# Antibody substitutions against a Nocardia cupin

The target is the Cupin 2 conserved barrel domain-containing protein from Nocardia.

Target sequence: MNEWPDWITQLPQITPTFPAQGYLLAGDHGQLVFWQFRAETVVPTHQHGPQIGIVVAGHIELRTDTDTTRTLAAGEMFTLADQQPHAATVAANTLVLEVFADADRYRPTETAGRP

Starting antibody Fv, numbered sequentially along each chain: VH: EVQLVESGGGLVQPGGSLRLSCAASGFTISSYKMNWVRQAPGKGLEWVGEILSSDGKVTTHYAESVKGRFTISRDDSKNSLYLQMNSLKTEDTAVYYCARLPNYDPNTPKYNDDDSPWGQGTTVTVSS VL: DIVMTQTPLSLSVTPGQPASISCKSSQSFNSKTAKRLINWVLQKPGQSPQRLIYEASKLDSGVPDRFSGSGSGTDFTLKISRVEAEDVGVYYCMQTVWFPTFGQGTKLEIK

A model of the two together, with the target as the first chain:
């Protein structure tokens, strides 16, 4: 199984509406989210402020309004502009690092993340 | 009662322009992703485009067949949705519906919508 | 775009007999989140479209229990256990996992 290091898994947790674990490193200028996808996951179309993403392990299929589906493997990066619509299929056993310009994109969830 | 009422359809020549309206009642239009869907005579349903608010910005997206020719807008004070159609072609002949379609934003639940109201439609005919 | 392909495109059924409509997507929809965005829409003669089934299998309000929806992956099915005269119309599958797309429609008629 692909796993984040212990110091990442001890970060505040977020729980999105899709079945994945997110670990949040937030600051004044943006957020980093360390995602763990244990099972194949479809993330439906959505949009938000600018981001980059890096596949750390596993692979994803990314769909955007300017391109057909791209397959991204470990070490590969993607960039999404402000409000660019996108959707993804994430393979099982995948780690993704996402970096958001919006410092308020996510907040730790008290209910789902009950530490 | 949730209701959507389209208006502004008519006969227009190729290359012409037409503006459709959709008046919403029973809900606040700016709180939802709103859609235009059309149906050519004897044909199936075709999505035309959408308008939504995201991060305080009004954004729009369009089907490739209408991109650059059609513009969706909304007037929140009138709770109304609009479709400006320019450079019309005969293949744009259709009944045009405004609708809420199922929406599920996995990261921003504000736009999740389990209801799917449709208007009655307004007919646009593009012919010489 | 995600292509939704319906079969058959036309269906003529004796009242009281079952009917089945297939919808195949060009993208797989295995997650629960994706299934929320698979719907069936009915357009009765002279009317605007109205939702029939949401989340691939849940009946909308007022829809008789002789209707059912099922499926996963790329394959989704609408079934009517006993067709009645009021069921005539054109049935569309649709997805909103990405920008909305509809199947071609299946016209149901009574023989």
């Amino acid at each position: 199984m692909n796993e984040w290091p212990d110091w990442i898994t001890q970060l505040p947790q977020i729980t999105p509406t899709f079945p994945a674990q997110g670990y949040l490193l937030a600051g004044d200028h943006g957020q980093l989210v360390f995602w763990q996808f244990r099972a194949e996951t479809v993330v439906p179309t959505h949009q938000h402020g600018p981001q980059i993403g890096i596949v750390v392990a596993g692979h994803i299929e990314l769909r955007t309004d300017t391109d057909t589906t791209r397959t991204l493997a470990a070490g590969e990066m993607f960039t999404l502009a402000d409000q660019q619509p996108h959707a993804a299929t994430v393979a099982a056993n995948t780690l993704v690092l996402e970096v958001f310009a919006d410092a308020d994109r996510y907040r730790p969830t008290e209910t789902a993340g009950r530490p | 009662e949730v209701q959507l009422v389209e208006s502004g359809g008519g006969l227009v020549q190729p290359g012409g322009s037409l503006r459709l309206s959709c008046a919403a009642s029973g809900f606040t239009i700016s709180s939802y992703k709103m859609n235009w869907v059309r149906q050519a005579p004897g044909k199936g349903l075709e999505w035309v485009g959408e308008i939504l608010s995201s991060d305080g910005k009004v954004t729009t997206h369009y089907a490739e067949s209408v991109k650059g020719r059609f513009t969706i807008s909304r007037d929140d004070s009138k709770n109304s949705l609009y479709l400006q159609m320019n450079s019309l072609k005969t293949e744009d002949t259709a009944v045009y519906y405004c609708a809420r379609l199922p929406n599920y934003d996995p990261n921003t639940p504000k736009y999740n919508d389990d209801d799917s109201p449709w208007g009655q439609g307004t007919t646009v005919t593009v012919s010489s | 775009d995600i292509v939704m392909t319906q079969t058959p495109l036309s269906l003529s059924v004796t009242p009281g007999q079952p009917a089945s409509i297939s919808c195949k997507s060009s993208q797989s929809f295995n997650s629960k989140t994706a299934k929320r965005l698979i719907n069936w829409v009915l357009q009765k003669p002279g009317q605007s479209p109205q939702r029939l089934i949401y989340e691939a299998s849940k009946l909308d309000s007022g829809v008789p229990d002789r209707f059912s929806g099922s499926g996963s992956g790329t394959d989704f099915t609408l079934k009517i256990s006993r067709v009645e005269a009021e069921d005539v119309g054109v049935y569309y599958c649709m997805q909103t996992v990405w920008f909305p797309t509809f199947g071609q429609g299946t016209k149901l008629e009574i023989k």

All structures and binding outcomes here are computed predictions, not measurements.

## 1. What do heavy-chain Y104→N and light-chain N30→L do together?

Prediction: A large loss. In the starting baseline, heavy-chain Y104 in CDR-H3 rests against target T17, while light-chain N30 in CDR-L1 grazes target E40. The variant cannot be placed reliably on the target. Polar asparagine may suit a packing position poorly, but either substitution could be responsible.

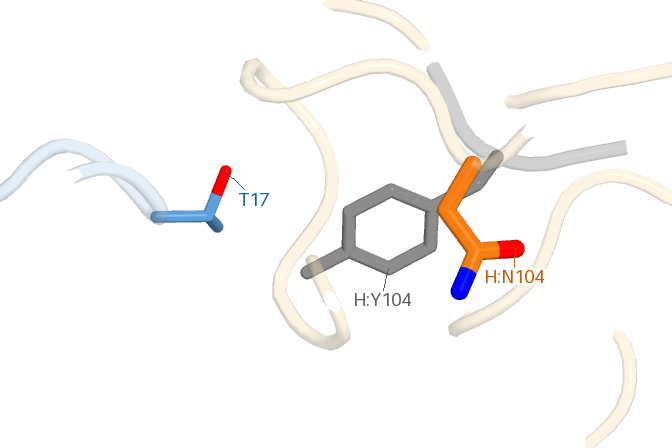
Heavy-chain Y104→N beside target T17, with the old side chain gray, the new one orange and the target blue. Here and below, any dashes link polar atoms that lie close in one sampled model; the text counts only contacts that most of the models share.

## 2. How do heavy-chain D55→S and T59→S fare?

Prediction: The pair is predicted to be damaging. In CDR-H2, D55 hydrogen-bonds to target Q83 and the G49 backbone, while T59 hydrogen-bonds to target Q47 and leans on Q83. No dependable pose emerges for the variant; the smaller serines may fail to maintain this network.

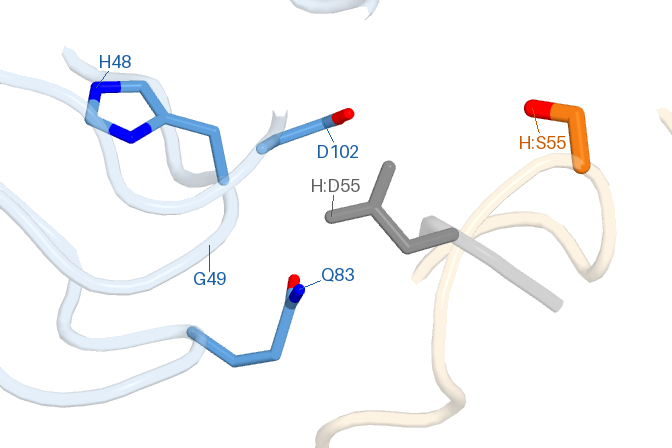
Heavy-chain D55→S, overlaid on the baseline pose, near target H48, G49, Q83 and D102.

## 3. What follows from light-chain W98→Y?

Prediction: A large loss. W98 in CDR-L3 lies across a broad target patch formed by T45, R63, T64, D65, P85, H86 and A87. With tyrosine, the antibody's placement becomes uncertain. A single ring probably cannot cover the surface that tryptophan's fused rings span.

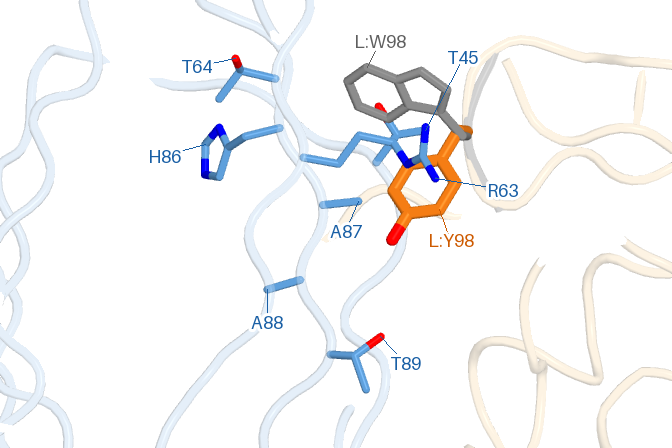
Light-chain W98→Y, overlaid on the baseline pose, among target residues including T45, R63, H86 and A87.

## 4. What happens with heavy-chain D55→Q and Y104→N?

Prediction: This combination is predicted to be highly damaging. It puts at risk both D55's hydrogen bonds to target G49 and Q83 and Y104's packing against target T17, and no reliable complex results. Y104→N also appears in trial 1, which casts suspicion on it without isolating it.

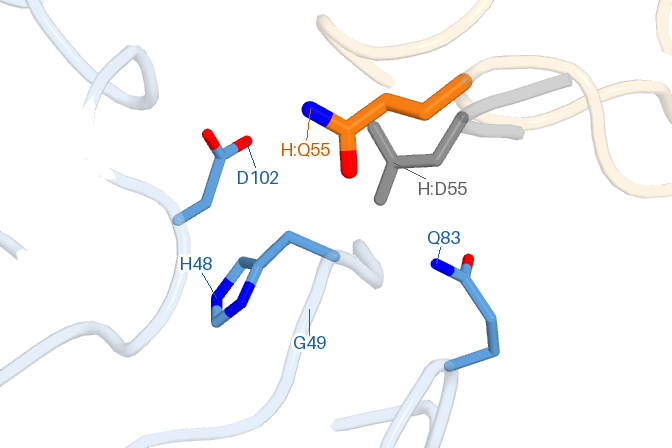
Heavy-chain D55→Q, overlaid on the baseline pose, near target H48, G49, Q83 and D102.

## 5. What is the effect of heavy-chain L52→N with D55→N?

Prediction: A loss. L52 in CDR-H2 sits against target Q47, and heavy-chain D55 lies near the like charges of target D82 and D102. Neutral asparagine could ease that repulsion, yet the variant has no trustworthy pose. Lost leucine packing or altered hydrogen bonding may outweigh any relief.

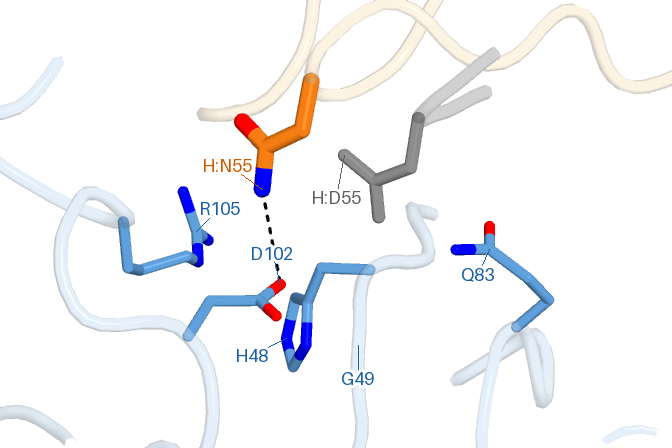
Heavy-chain D55→N with target H48, G49, Q83, D102 and R105.

## 6. How does heavy-chain S54→D compare with the baseline?

Prediction: A large loss, so the starting design is still the baseline. S54 in CDR-H2 fits against target Q47 and hydrogen-bonds to Q83. The aspartate variant cannot be positioned with confidence. Its extra bulk may fit badly, and it adds negative charge beside heavy-chain D55, which already approaches acidic target residues.

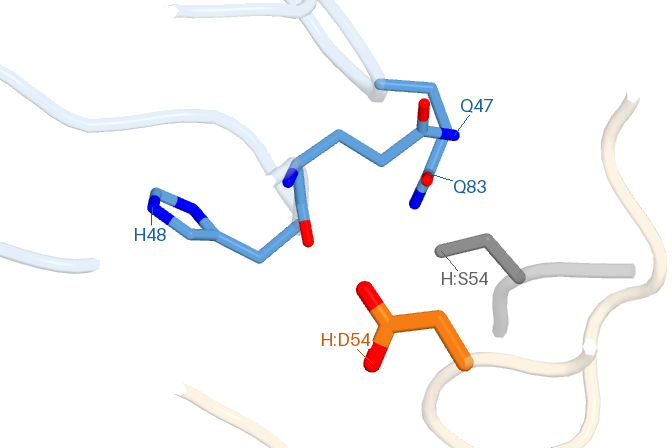
Heavy-chain S54→D with target Q47, H48 and Q83.

## 7. What does light-chain V97→F change?

Prediction: The substitution is predicted to be advantageous and enters the baseline. V97 in CDR-L3 makes a backbone-to-backbone hydrogen bond with target T45. Phenylalanine keeps that bond and adds packing against target V42, V43, P44, A87 and A88. The ring likely helps by covering a nonpolar patch beyond valine's reach.

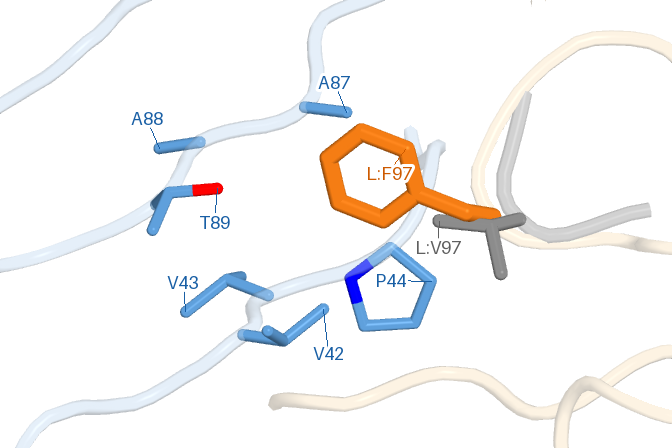
Light-chain V97→F with target V42, V43, P44, A87, A88 and T89.

## 8. What comes of heavy-chain Y104→V?

Prediction: Valine is predicted to be tolerated, with no clear change, and is not carried forward. In the current baseline, Y104 only brushes target P44, and valine does the same. The tyrosine apparently contributes little in this pose, so a smaller nonpolar residue costs little.

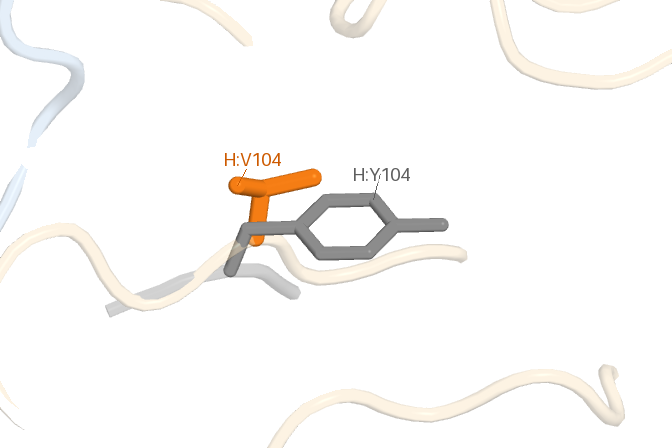
Heavy-chain Y104→V, with no target residue close enough to draw.

## 9. How do heavy-chain Y104→F and light-chain N30→R perform?

Prediction: A gain, and both substitutions join the baseline. Where tyrosine only skims target P44, F104 settles against V43, P44 and H46. Light-chain R30, like the asparagine it replaces, hardly reaches target E40. Heavy-chain N107 also trades a hydrogen bond with target Y106 for one with the R105 backbone. Removing the hydroxyl may let the ring sit closer, although the effects of the two substitutions are not separated.

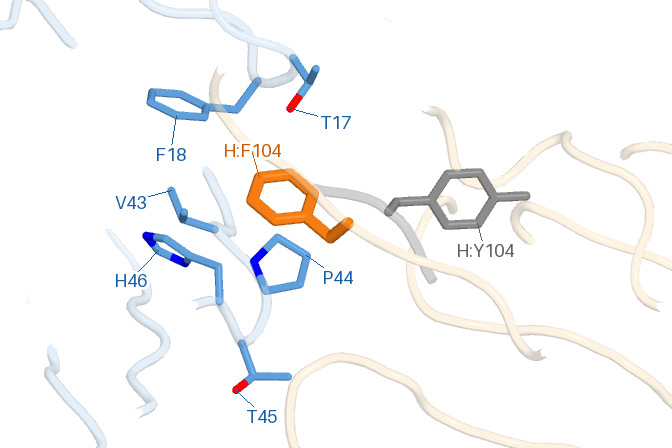
Heavy-chain Y104→F with target T17, F18, V43, P44, T45 and H46.

## 10. What results from light-chain S31→I and F97→K?

Prediction: The pair is predicted to be severely damaging. S31 in CDR-L1 hydrogen-bonds to the target E40 backbone and nestles against T41 and V42, while F97 covers the target patch around V43 and A87. The variant has no well-defined placement. Isoleucine lacks serine's hydroxyl and lysine brings charge to a nonpolar surface, so both could contribute.

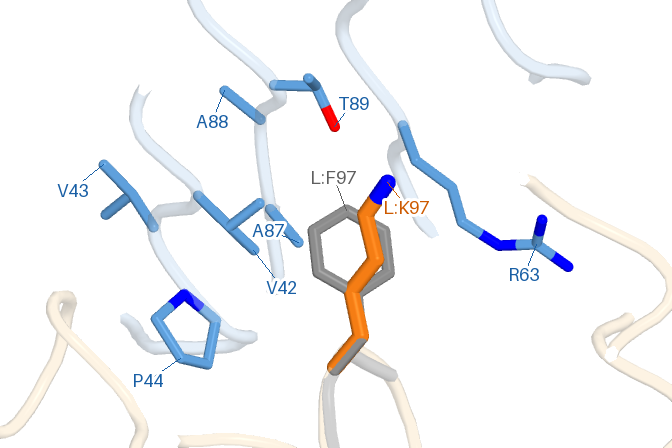
Light-chain F97→K, overlaid on the baseline pose, among target residues including V42, V43, P44 and A87.

## 11. What do heavy-chain P109→L and D113→N bring?

Prediction: A gain, and this variant becomes the baseline. Neither original CDR-H3 residue touches the target consistently. L109 now reaches target P16, W35 and Y106, and its backbone hydrogen-bonds to T17, while N113 still makes no lasting contact.

Nearby, heavy-chain F104 picks up target F18, and heavy-chain P106 and Y111 gain hydrogen bonds to target R105 and V42, respectively. Heavy-chain D105 and P106 give up their bonds to target T17, and P106 leaves target F18. Replacing rigid proline plausibly lets the loop engage a hydrophobic patch, though removing D113's charge may also matter.

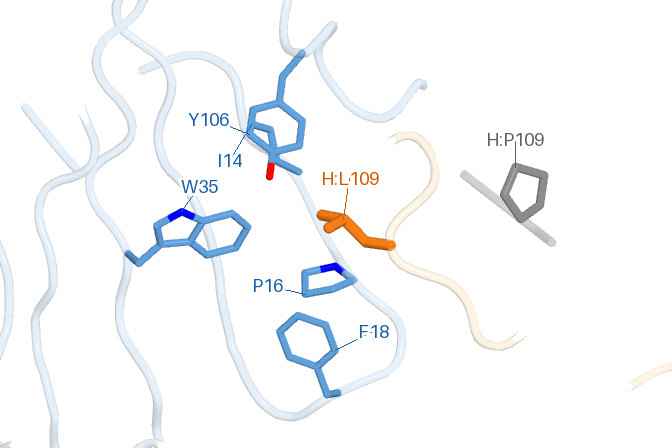
Heavy-chain P109→L, with the earlier antibody overlaid on the new pose, near target I14, P16, F18, W35 and Y106.

## 12. How does the design respond to heavy-chain K110→N and Y111→N?

Prediction: A large loss. Y111 in CDR-H3 lies against target P44 and hydrogen-bonds to the V42 backbone, whereas N111 merely grazes target T17. Heavy-chain position 110 loses its faint contact with T17. Heavy-chain F104 also comes away from target F18, V43 and P44, despite new contacts elsewhere with F18, P19 and R105. The tyrosine may support the loop's packing, but its substitution is not tested alone.

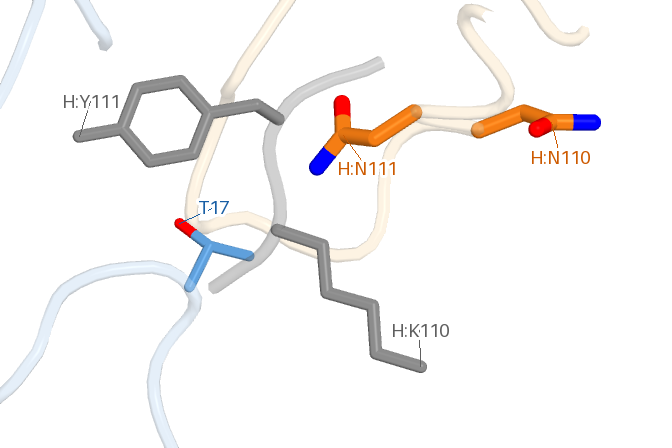
Heavy-chain K110→N and Y111→N near target T17, with the earlier antibody overlaid on the new pose.

## 13. What happens with heavy-chain L109→M and Y111→F?

Prediction: Together they are predicted to be damaging. M109 retains leucine's contacts, adding target F18 and further backbone bonding to T17. F111 stays against target P44 but cannot hydrogen-bond to V42, and light-chain S31 loses its bond to target E40. The missing tyrosine hydroxyl is a plausible cause, though methionine may share responsibility.

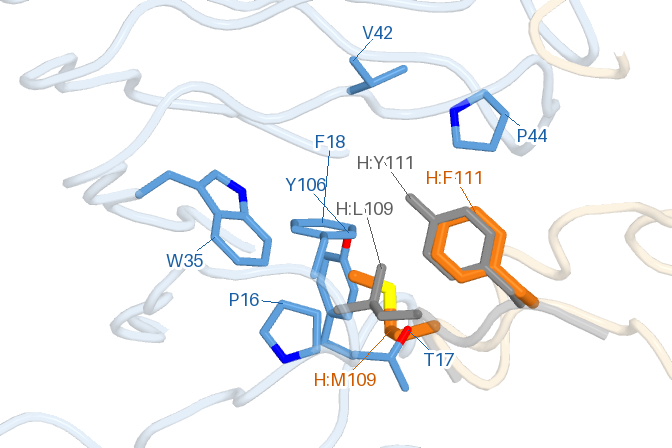
Heavy-chain L109→M and Y111→F with target P16, T17, F18, W35, V42, P44 and Y106.

## 14. What is the effect of light-chain S31→D?

Prediction: A loss. Serine hydrogen-bonds to the target E40 backbone and fits against E40 and T41; aspartate keeps only a glancing contact with E40. Light-chain R36 also loses its bond to the target T17 backbone, while heavy-chain S54 gains one to the target Q47 backbone. Aspartate cannot replace serine as a hydrogen-bond donor, and E40 may repel it.

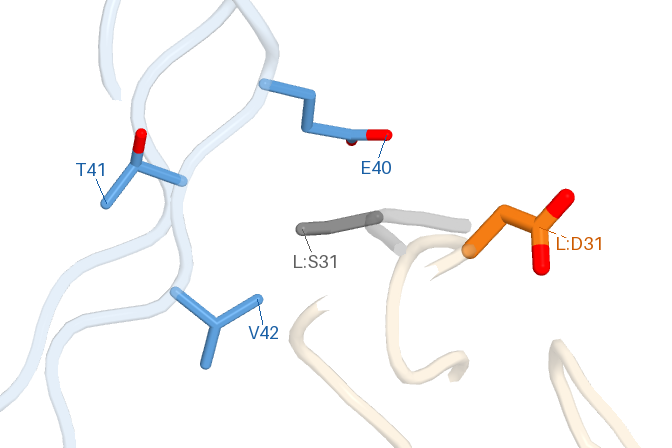
Light-chain S31→D with target E40, T41 and V42.

## 15. How does heavy-chain N103→D fare?

Prediction: It is predicted to be tolerated, with essentially no change, and the baseline stays. Neither residue at this CDR-H3 position engages the target steadily, which may explain the indifference. Light-chain S31 loses its packing against target E40 at no evident cost.

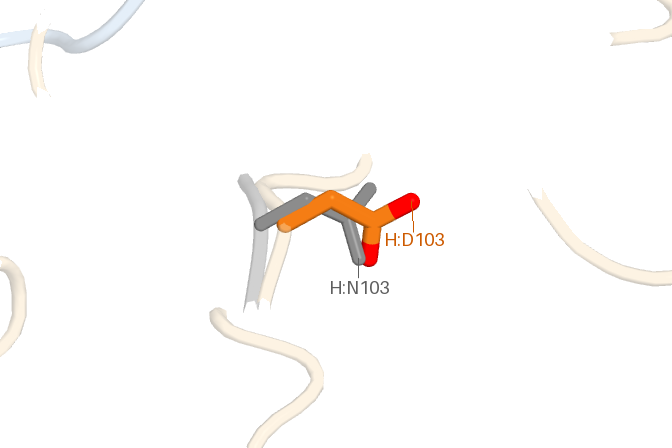
Heavy-chain N103→D, with no target residue near enough to show.

## Which design ranks highest?

The trial 11 variant leads, with a large predicted gain over the start. It carries heavy-chain Y104→F, P109→L and D113→N, plus light-chain N30→R and V97→F.

Final sequence: VH: EVQLVESGGGLVQPGGSLRLSCAASGFTISSYKMNWVRQAPGKGLEWVGEILSSDGKVTTHYAESVKGRFTISRDDSKNSLYLQMNSLKTEDTAVYYCARLPNFDPNTLKYNNDDSPWGQGTTVTVSS VL: DIVMTQTPLSLSVTPGQPASISCKSSQSFRSKTAKRLINWVLQKPGQSPQRLIYEASKLDSGVPDRFSGSGSGTDFTLKISRVEAEDVGVYYCMQTFWFPTFGQGTKLEIK

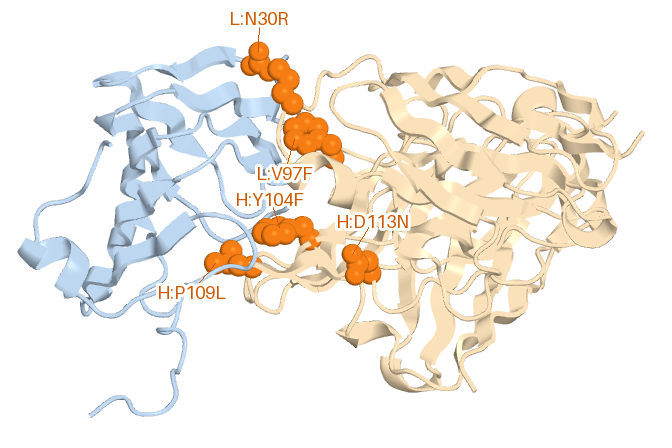
The whole final complex, with the target pale blue, the antibody pale orange and side chains that differ from the start as orange spheres.

## What does this target want from a binder?

The predictions favor large aromatic residues in CDR-L3: light-chain W98 across the target surface around R63 and H86, and F97 on the nonpolar patch around target V43 and A87. In CDR-H3 they favor hydrophobic heavy-chain F104 against target F18 and P44, L109 against target P16, W35 and Y106, and Y111 bonding to the target V42 backbone, although this evidence comes from paired substitutions.

Polar positions appear to need a close fit. The predictions favor small hydroxyl side chains at light-chain S31, beside target E40, and heavy-chain S54, beside target Q47 and Q83. They also favor keeping heavy-chain L52, D55 and T59, again judging only from pairs.

They argue against aspartate at either serine and against a smaller ring at light-chain 98. Less certainly, they disfavor charge at light-chain 97, asparagine at heavy-chain 104, and loss of the ring or hydroxyl at heavy-chain 111.